Interviewer: The target is 4-coumaroyl-homoserine lactone synthase from Rhodopseudomonas palustris.

Its sequence is: MQVHVIRRENRALYAGLLEKYFRIRHQIYVVERGWKELDRPDGREIDQFDTEDAVYLLGVDNDDIVAGMRMVPTTSPTLLSDVFPQLALAGPVRRPDAYELSRIFVVPRKRGEHGGPRAEAVIQAAAMEYGLSIGLSAFTIVLETWWLPRLVDQGWKAKPLGLPQDINGFSTTAVIVDVDDDAWVGICNRRSVPGPTLEWRGLEAIRRHSLPEFQVIS

The starting binder is: SLKEELSKLSKEELIEYFKKMVLSVPPEVDDDPDKFFDFNSPANKIRKAKVKALVKILKKLFF

The two are predicted to dock like this:
């Protein structure tokens, strides 16, 4: 699985893939997860945060999207700042070096054991790879509360930004996660991700930082 | 009382207490991270129920 980085600068190269992505988001979030307020007449799932500032990480296997996530700069409107500000007791995070993660998925057929690193591990490692490569220091995430132990278990420095709230029947918490060498090297070692997975087609000028050297622990 | 002690905490101290309480929930025997993305799996349902119960206790302490 190669993880494609899609930004404003290279979006024209990915118009077909993005159309498929928004339809897969509808299948995941509206059909599977039952978020009916996200439904649209056109069978795509797109919200107000899918702007030109959004960054997409799309895991591709044999021309099929199998995993994905969205990133939004915290200096732009985000879920935390504009929809769920009550989740952050000290107010929303707004930093040039912090992005909000949302819409993290793996398609059903790629969940579980498949003879290599799991797709959910690869997409999460790709987020840390991206953040390190462009000089981010943190991610914020609005997530179901039970995800917090999983983030800590994989070696990430994650902490809540506030107390949980019930949102549409789900206990929901905002968290901040450090983006550092240990976060990327740690998830790669724990989950057997062999190294960098990002495809930077058309984005060579955006990639500003070297990744740390690591080897898969045998 | 625990309610009296918690009512004296700052916002940051309450957040830290919440983090400690959530992380004290033991992992499930079948704690496969790939099951994050299967919302109907039995292991995921059990973990959600344990965290939900803990969160309810914390919320009652602030009313």
């Amino acid at each position: 699985m190669q993880v494609h980085v899609i930004r404003r600068e290279n979006r024209a190269l990915y118009a077909g893939l993005l159309e498929k992505y928004f339809r897969i988001r509808h299948q995941i979030y509206v059909v599977e997860r039952g978020w009916k307020e996200l439904d649209r007449p056109d069978g795509r799932e797109i919200d107000q945060f899918d702007t030109e500032d959004a960054v997409y990480l799309l895991g591709v296997d044999n021309d099929d999207i199998v995993a994905g996530m969205r990133m939004v700069p915290t200096t732009s409107p985000t879920l935390l700042s504009d929809v769920f500000p009550q989740l952050a007791l000290a107010g929303p995070v707004r930093r040039p070096d912090a992005y909000e993660l949302s819409r993290i998925f793996v398609v059903p057929r790629k969940r579980g054991e498949h003879g290599g690193p799991r797709a959910e591990a690869v997409i999460q490692a790709a987020a840390m790879e991206y953040g390190l490569s462009i000089g981010l220091s943190a991610f914020t995430i609005v997530l179901e509360t039970w995800w917090l132990p999983r983030l800590v278990d994989q070696g990430w420095k994650a902490k809540p930004l506030g107390l949980p709230q019930d949102i549409n029947g789900f206990s929901t918490t905002a968290v901040i996660v450090d983006v550092d060498d240990d976060a990327w090297v740690g998830i790669c070692n724990r989950r057997s991700v062999p190294g960098p997975t990002l495809e930077w087609r058309g984005l060579e000028a955006i990639r500003r930082h070297s990744l740390p050297e690591f080897q898969v622990i045998s | 009382s625990l309610k009296e002690e918690l009512s004296k905490l700052s916002k940051e101290e309450l957040i830290e207490y919440f983090k400690k309480m959530v992380l004290s929930v033991p992992p499930e025997v079948d704690d496969d991270p790939d099951k994050f993305f299967d919302f109907n799996s039995p292991a995921n349902k059990i973990r959600k129920a344990k965290v939900k119960a803990l969160v309810k206790i914390l919320k009652k302490l602030f009313f």

All structures and binding effects here are computed, so experiments might show something different.

What does F37T, in a binder loop, do?

Designer: It is predicted to be tolerated, with no real change. The binder cannot be placed reliably on the target with either phenylalanine or the smaller threonine, so there are no contacts to compare. The start remains the template, the best design so far, on which each step builds.

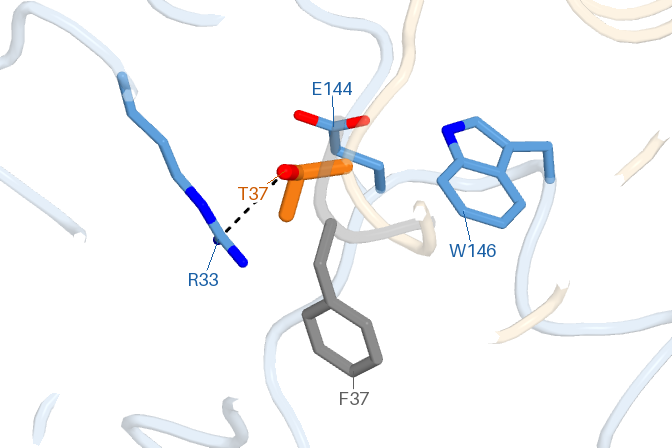
F37T is shown near target Arg33, Glu144 and Trp146, with the old binder overlaid on the new pose, the old side chain gray, the new one orange and target residues blue. Only one of the repeated predictions is pictured each time, with dashes for its possible hydrogen bonds; only those that persist from model to model count as bonds in the text.

Interviewer: What about replacing both neighboring phenylalanines, with F36Q and F37S?

Designer: That is probably a predicted loss. Two aromatic rings give way to polar groups, but neither version has a dependable binding position to explain the result. The template stays.

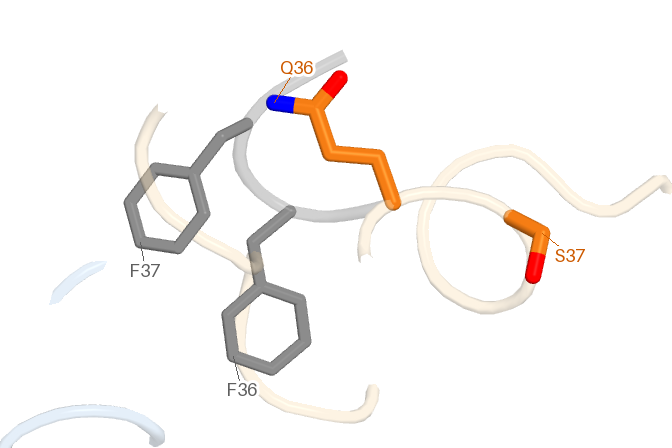
F36Q and F37S are overlaid on the new pose, with no target residue near enough to draw.

Interviewer: And F39P, further along that loop?

Designer: The calculation strongly favors it, and it becomes the template. The binder now takes a well-defined position, with its Pro39 against target Arg33. Proline restricts the backbone, so it may hold the loop in a shape that presents binder Phe36 and Phe37 to the target.

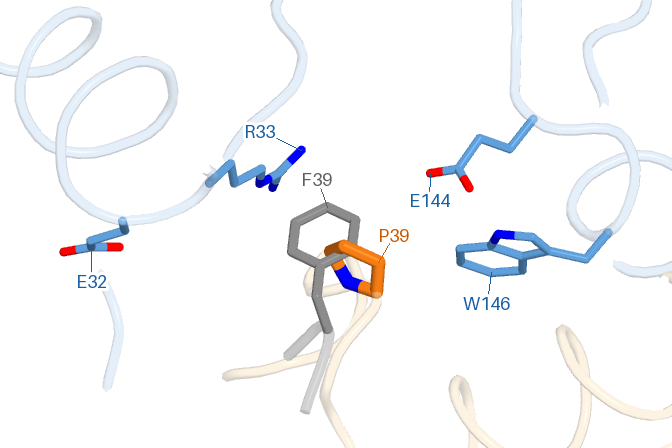
F39P is shown with target Glu32, Arg33, Glu144 and Trp146.

Interviewer: How does I15H, in the binder's second helix, fare together with F36H?

Designer: The pair is predicted to be severely damaging and is dropped. In the template, binder Ile15 rests on target Leu89, Pro160, Gly162 and Leu163, while binder Phe36 lies against target Glu120, Gln124, Trp147 and Arg150. With the histidines, no reliable placement remains. Their polar rings may suit these sites poorly, but neither edit can be blamed alone.

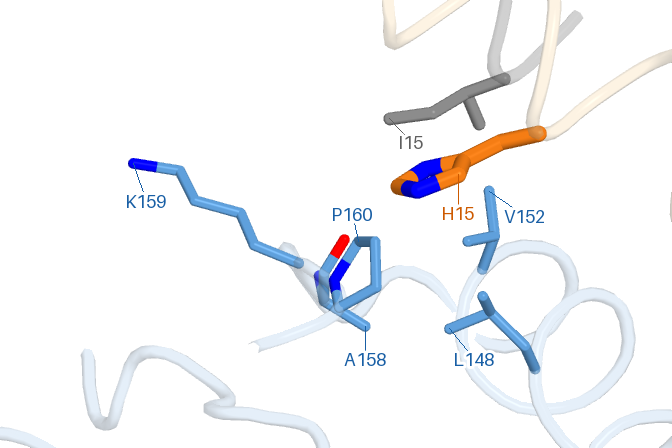
I15H is overlaid on the new pose near target Leu148, Val152 and Pro160.

Interviewer: What happens with R47N, in the binder's third helix?

Designer: The calculation is indifferent, so the template is unchanged. Binder Arg47 lies against target Trp146 and Arg150, bringing two positive charges close, whereas asparagine only grazes both residues. Relief from repulsion may offset the lost packing.

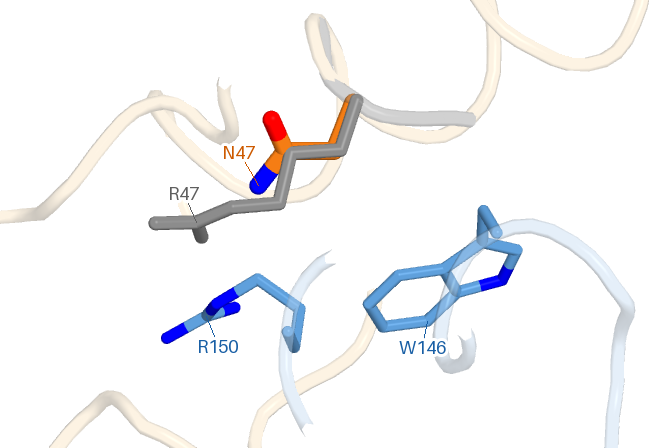
R47N appears beside target Trp146 and Arg150.

Interviewer: And K11N, in the second helix?

Designer: It is predicted to be tolerated, without a gain, and is not kept. Both lysine and asparagine touch target Leu89, which suggests that this contact needs neither a long side chain nor a positive charge.

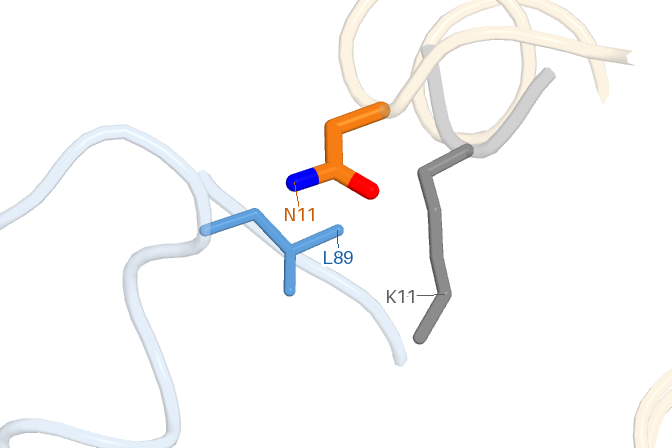
K11N is shown next to target Leu89.

Interviewer: What does P39D do in the loop?

Designer: It brings a large predicted loss, so binder Pro39 stays. Aspartate gives up the contact with target Arg33, instead meeting target Trp146 and forming a salt bridge with target Arg150. Contacts along the binder's second helix shift too, and binder Asp31 approaches the similarly charged target Asp153. A new salt bridge apparently cannot replace the shape that proline provides.

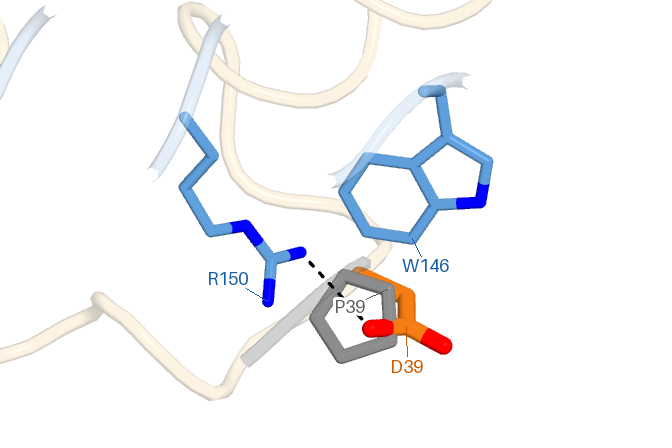
P39D is overlaid on the new pose beside target Trp146 and Arg150.

Interviewer: Suppose a step combines R47N with its neighbor, K48R?

Designer: That is predicted to be advantageous, and both edits enter the template. Binder Asn47 touches target Trp146 without placing a positive charge by target Arg150. At binder position 48, lysine meets only target Trp146, while arginine also reaches target Phe170 and forms a salt bridge with target Glu144. Its broad, flat charged group suits an acid flanked by aromatic rings. Since R47N alone is neutral, K48R likely supplies the gain, though it may depend on its partner.

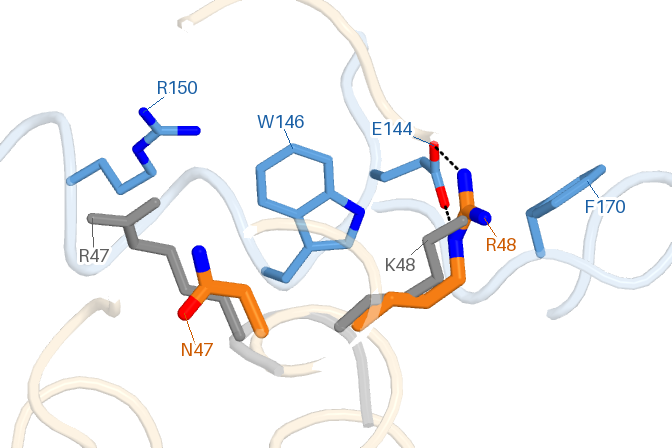
R47N and K48R are shown with target Glu144, Trp146, Arg150 and Phe170.

Interviewer: How about F36T with F37Y, back in the loop?

Designer: They are heavily disfavored by the calculation and are discarded. In the template, binder Phe37 nestles against a largely hydrophobic patch that includes target Ile104, Phe105, Val106, Ile123 and Trp147, with binder Phe36 alongside. The edited binder has no trustworthy position. Threonine removes a ring and tyrosine adds a hydroxyl that may be hard to bury, so either or both could be responsible.

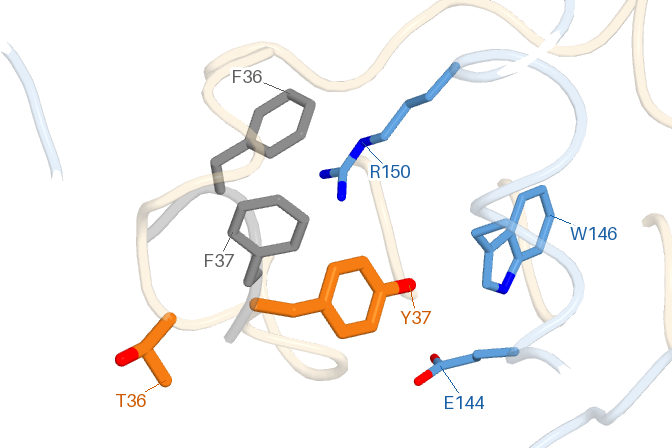
F36T and F37Y are overlaid on the new pose near target Glu144, Trp146 and Arg150.

Interviewer: What comes of K19L in the second helix, plus N40D in the loop?

Designer: There is no clear predicted gain or loss, and the template holds. Leucine keeps the lysine's contact with target Pro160 and adds target Leu148, but binder Val22 and Leu23 lose touch with that same leucine, so packing may simply be redistributed. Binder residue 40 makes no lasting target contact in either form.

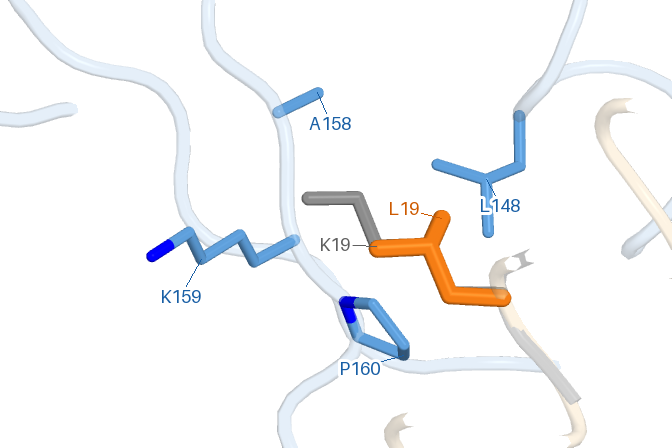
K19L appears with target Leu148, Ala158, Lys159 and Pro160.

Interviewer: And P33D in the loop, with V51S in the third helix?

Designer: The predicted loss is large, and neither is kept. Binder Pro33 leans on target Arg118. Aspartate retains that contact and hydrogen-bonds to the backbone of target Ala119 and Glu120, but sits near the glutamate's negative charge. Binder Ser51 touches target Thr145 and Trp146 as valine does, with less nonpolar surface. Repulsion, a looser loop or poorer hydrophobic packing could each contribute.

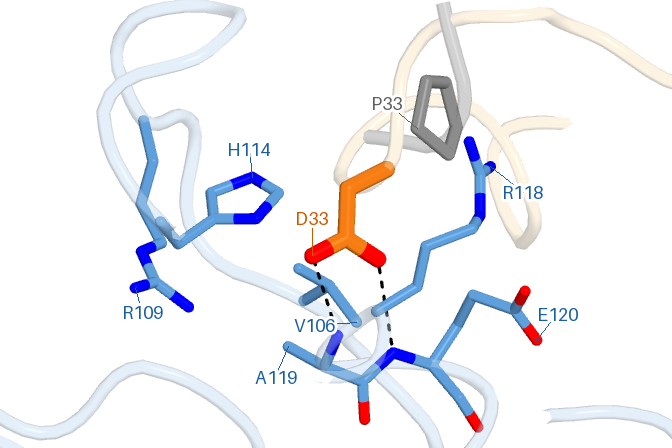
P33D is shown among target residues including Arg118, Ala119 and Glu120.

Interviewer: What about F63Y, at the binder's C-terminus?

Designer: This edit is predicted to be neutral and is not carried forward. Phenylalanine has no persistent target contact there, and tyrosine only brushes target Leu163, so the added hydroxyl probably has little to act on.

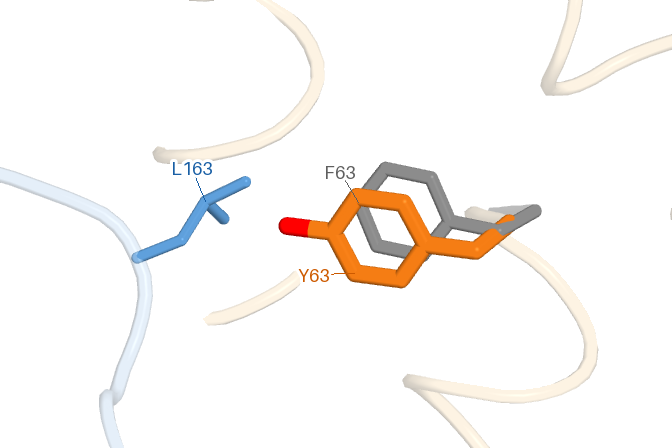
F63Y is shown near target Leu163.

Interviewer: How does I15T fare in the second helix?

Designer: It is predicted to be tolerated, though the template keeps isoleucine. Threonine still meets target Pro160 and Gly162 but no longer reaches target Leu89 or Leu163. A smaller branched side chain seems sufficient, so polarity here is not in itself a clear explanation for the earlier loss with two histidines.

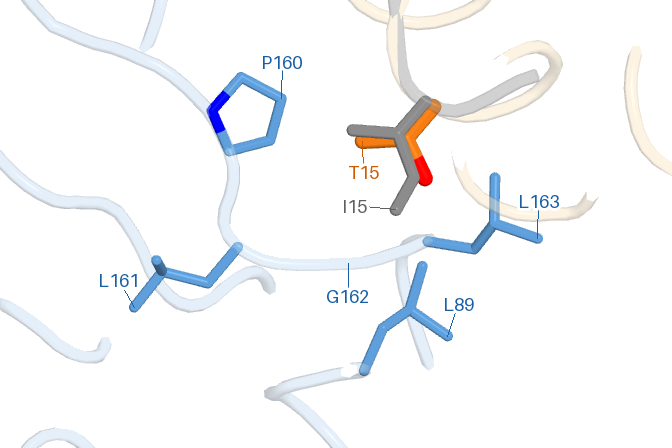
I15T appears with target Leu89, Pro160, Gly162 and Leu163.

Interviewer: And N47H, in the third helix?

Designer: The calculation disfavors it, so binder Asn47 stays. Histidine contacts target Pro149 in place of target Trp146, and binder Phe36 loses target Gln124. Size alone is an unlikely cause, since arginine does about as well as asparagine earlier. Both of those touch target Trp146, and the rigid ring may fit less easily beside it.

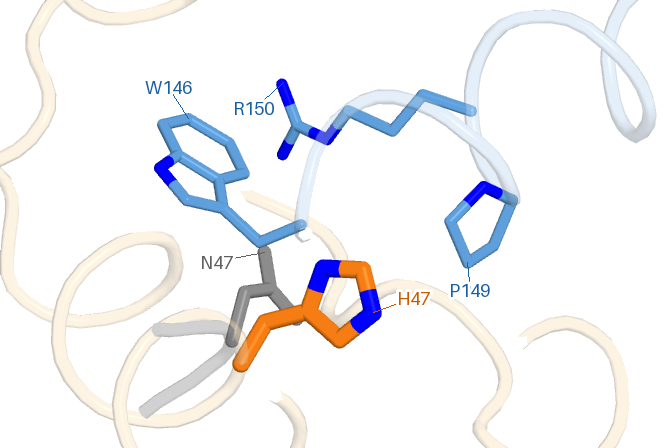
N47H is shown with target Trp146, Pro149 and Arg150.

Interviewer: What does P27V do, in the loop after the second helix?

Designer: It gives a predicted gain and joins the template. Valine touches the same target residues as proline, Pro149, Arg150 and Asp153, so the local contacts do not explain it. Elsewhere, binder Phe36 gains target Gln154, binder Pro39 gains target Trp146, and binder Asp34 loses some contacts but escapes the like charge of target Glu120. Freeing the backbone here may let the loop settle better.

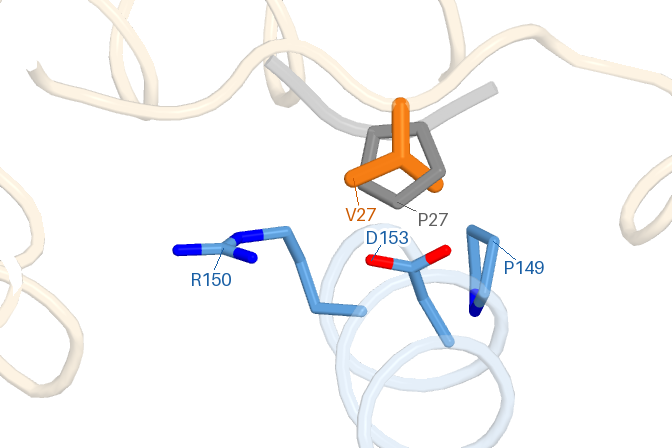
P27V appears beside target Pro149, Arg150 and Asp153.

Interviewer: Which design ranks highest overall?

Designer: The one carrying P27V, F39P, R47N and K48R, which has a confidently modelled interface and a large predicted gain over the start.

Its sequence is: SLKEELSKLSKEELIEYFKKMVLSVPVEVDDDPDKFFDPNSPANKINRAKVKALVKILKKLFF

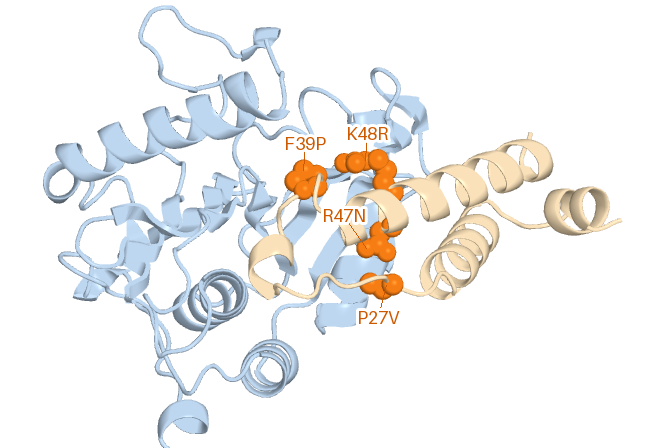
The whole complex shows the target in pale blue and the binder in pale orange, with the side chains from P27V, F39P, R47N and K48R as orange spheres.

Interviewer: What does this target want from a binder?

Designer: The predictions favor a binder loop that sets Phe37 against target Ile104, Val106 and Ile123, and Phe36 against target Trp147 and Arg150. In that loop they prefer proline at 39, the largest single gain, but valine at 27, so rigidity seems to help only in particular places.

On the binder's third helix, they favor Arg48 pairing with target Glu144 beside target Trp146, accompanied by a neutral asparagine at 47. On its second helix, Ile15, Phe18, Val22 and Leu23 cover the nonpolar surface around target Leu148, Pro149, Pro160 and Leu163. Binder positions 11, 15, 19, 40 and 63 each allow some variation.

The predictions argue against aspartate at binder position 39 and histidine at 47. They also caution against polar replacements for the binder's Phe36 and Phe37, or its Pro33 and Val51, although those losses come only from paired edits. An extra salt bridge or hydrogen bond does not ensure better predicted binding when loop shape or hydrophobic packing may be the price.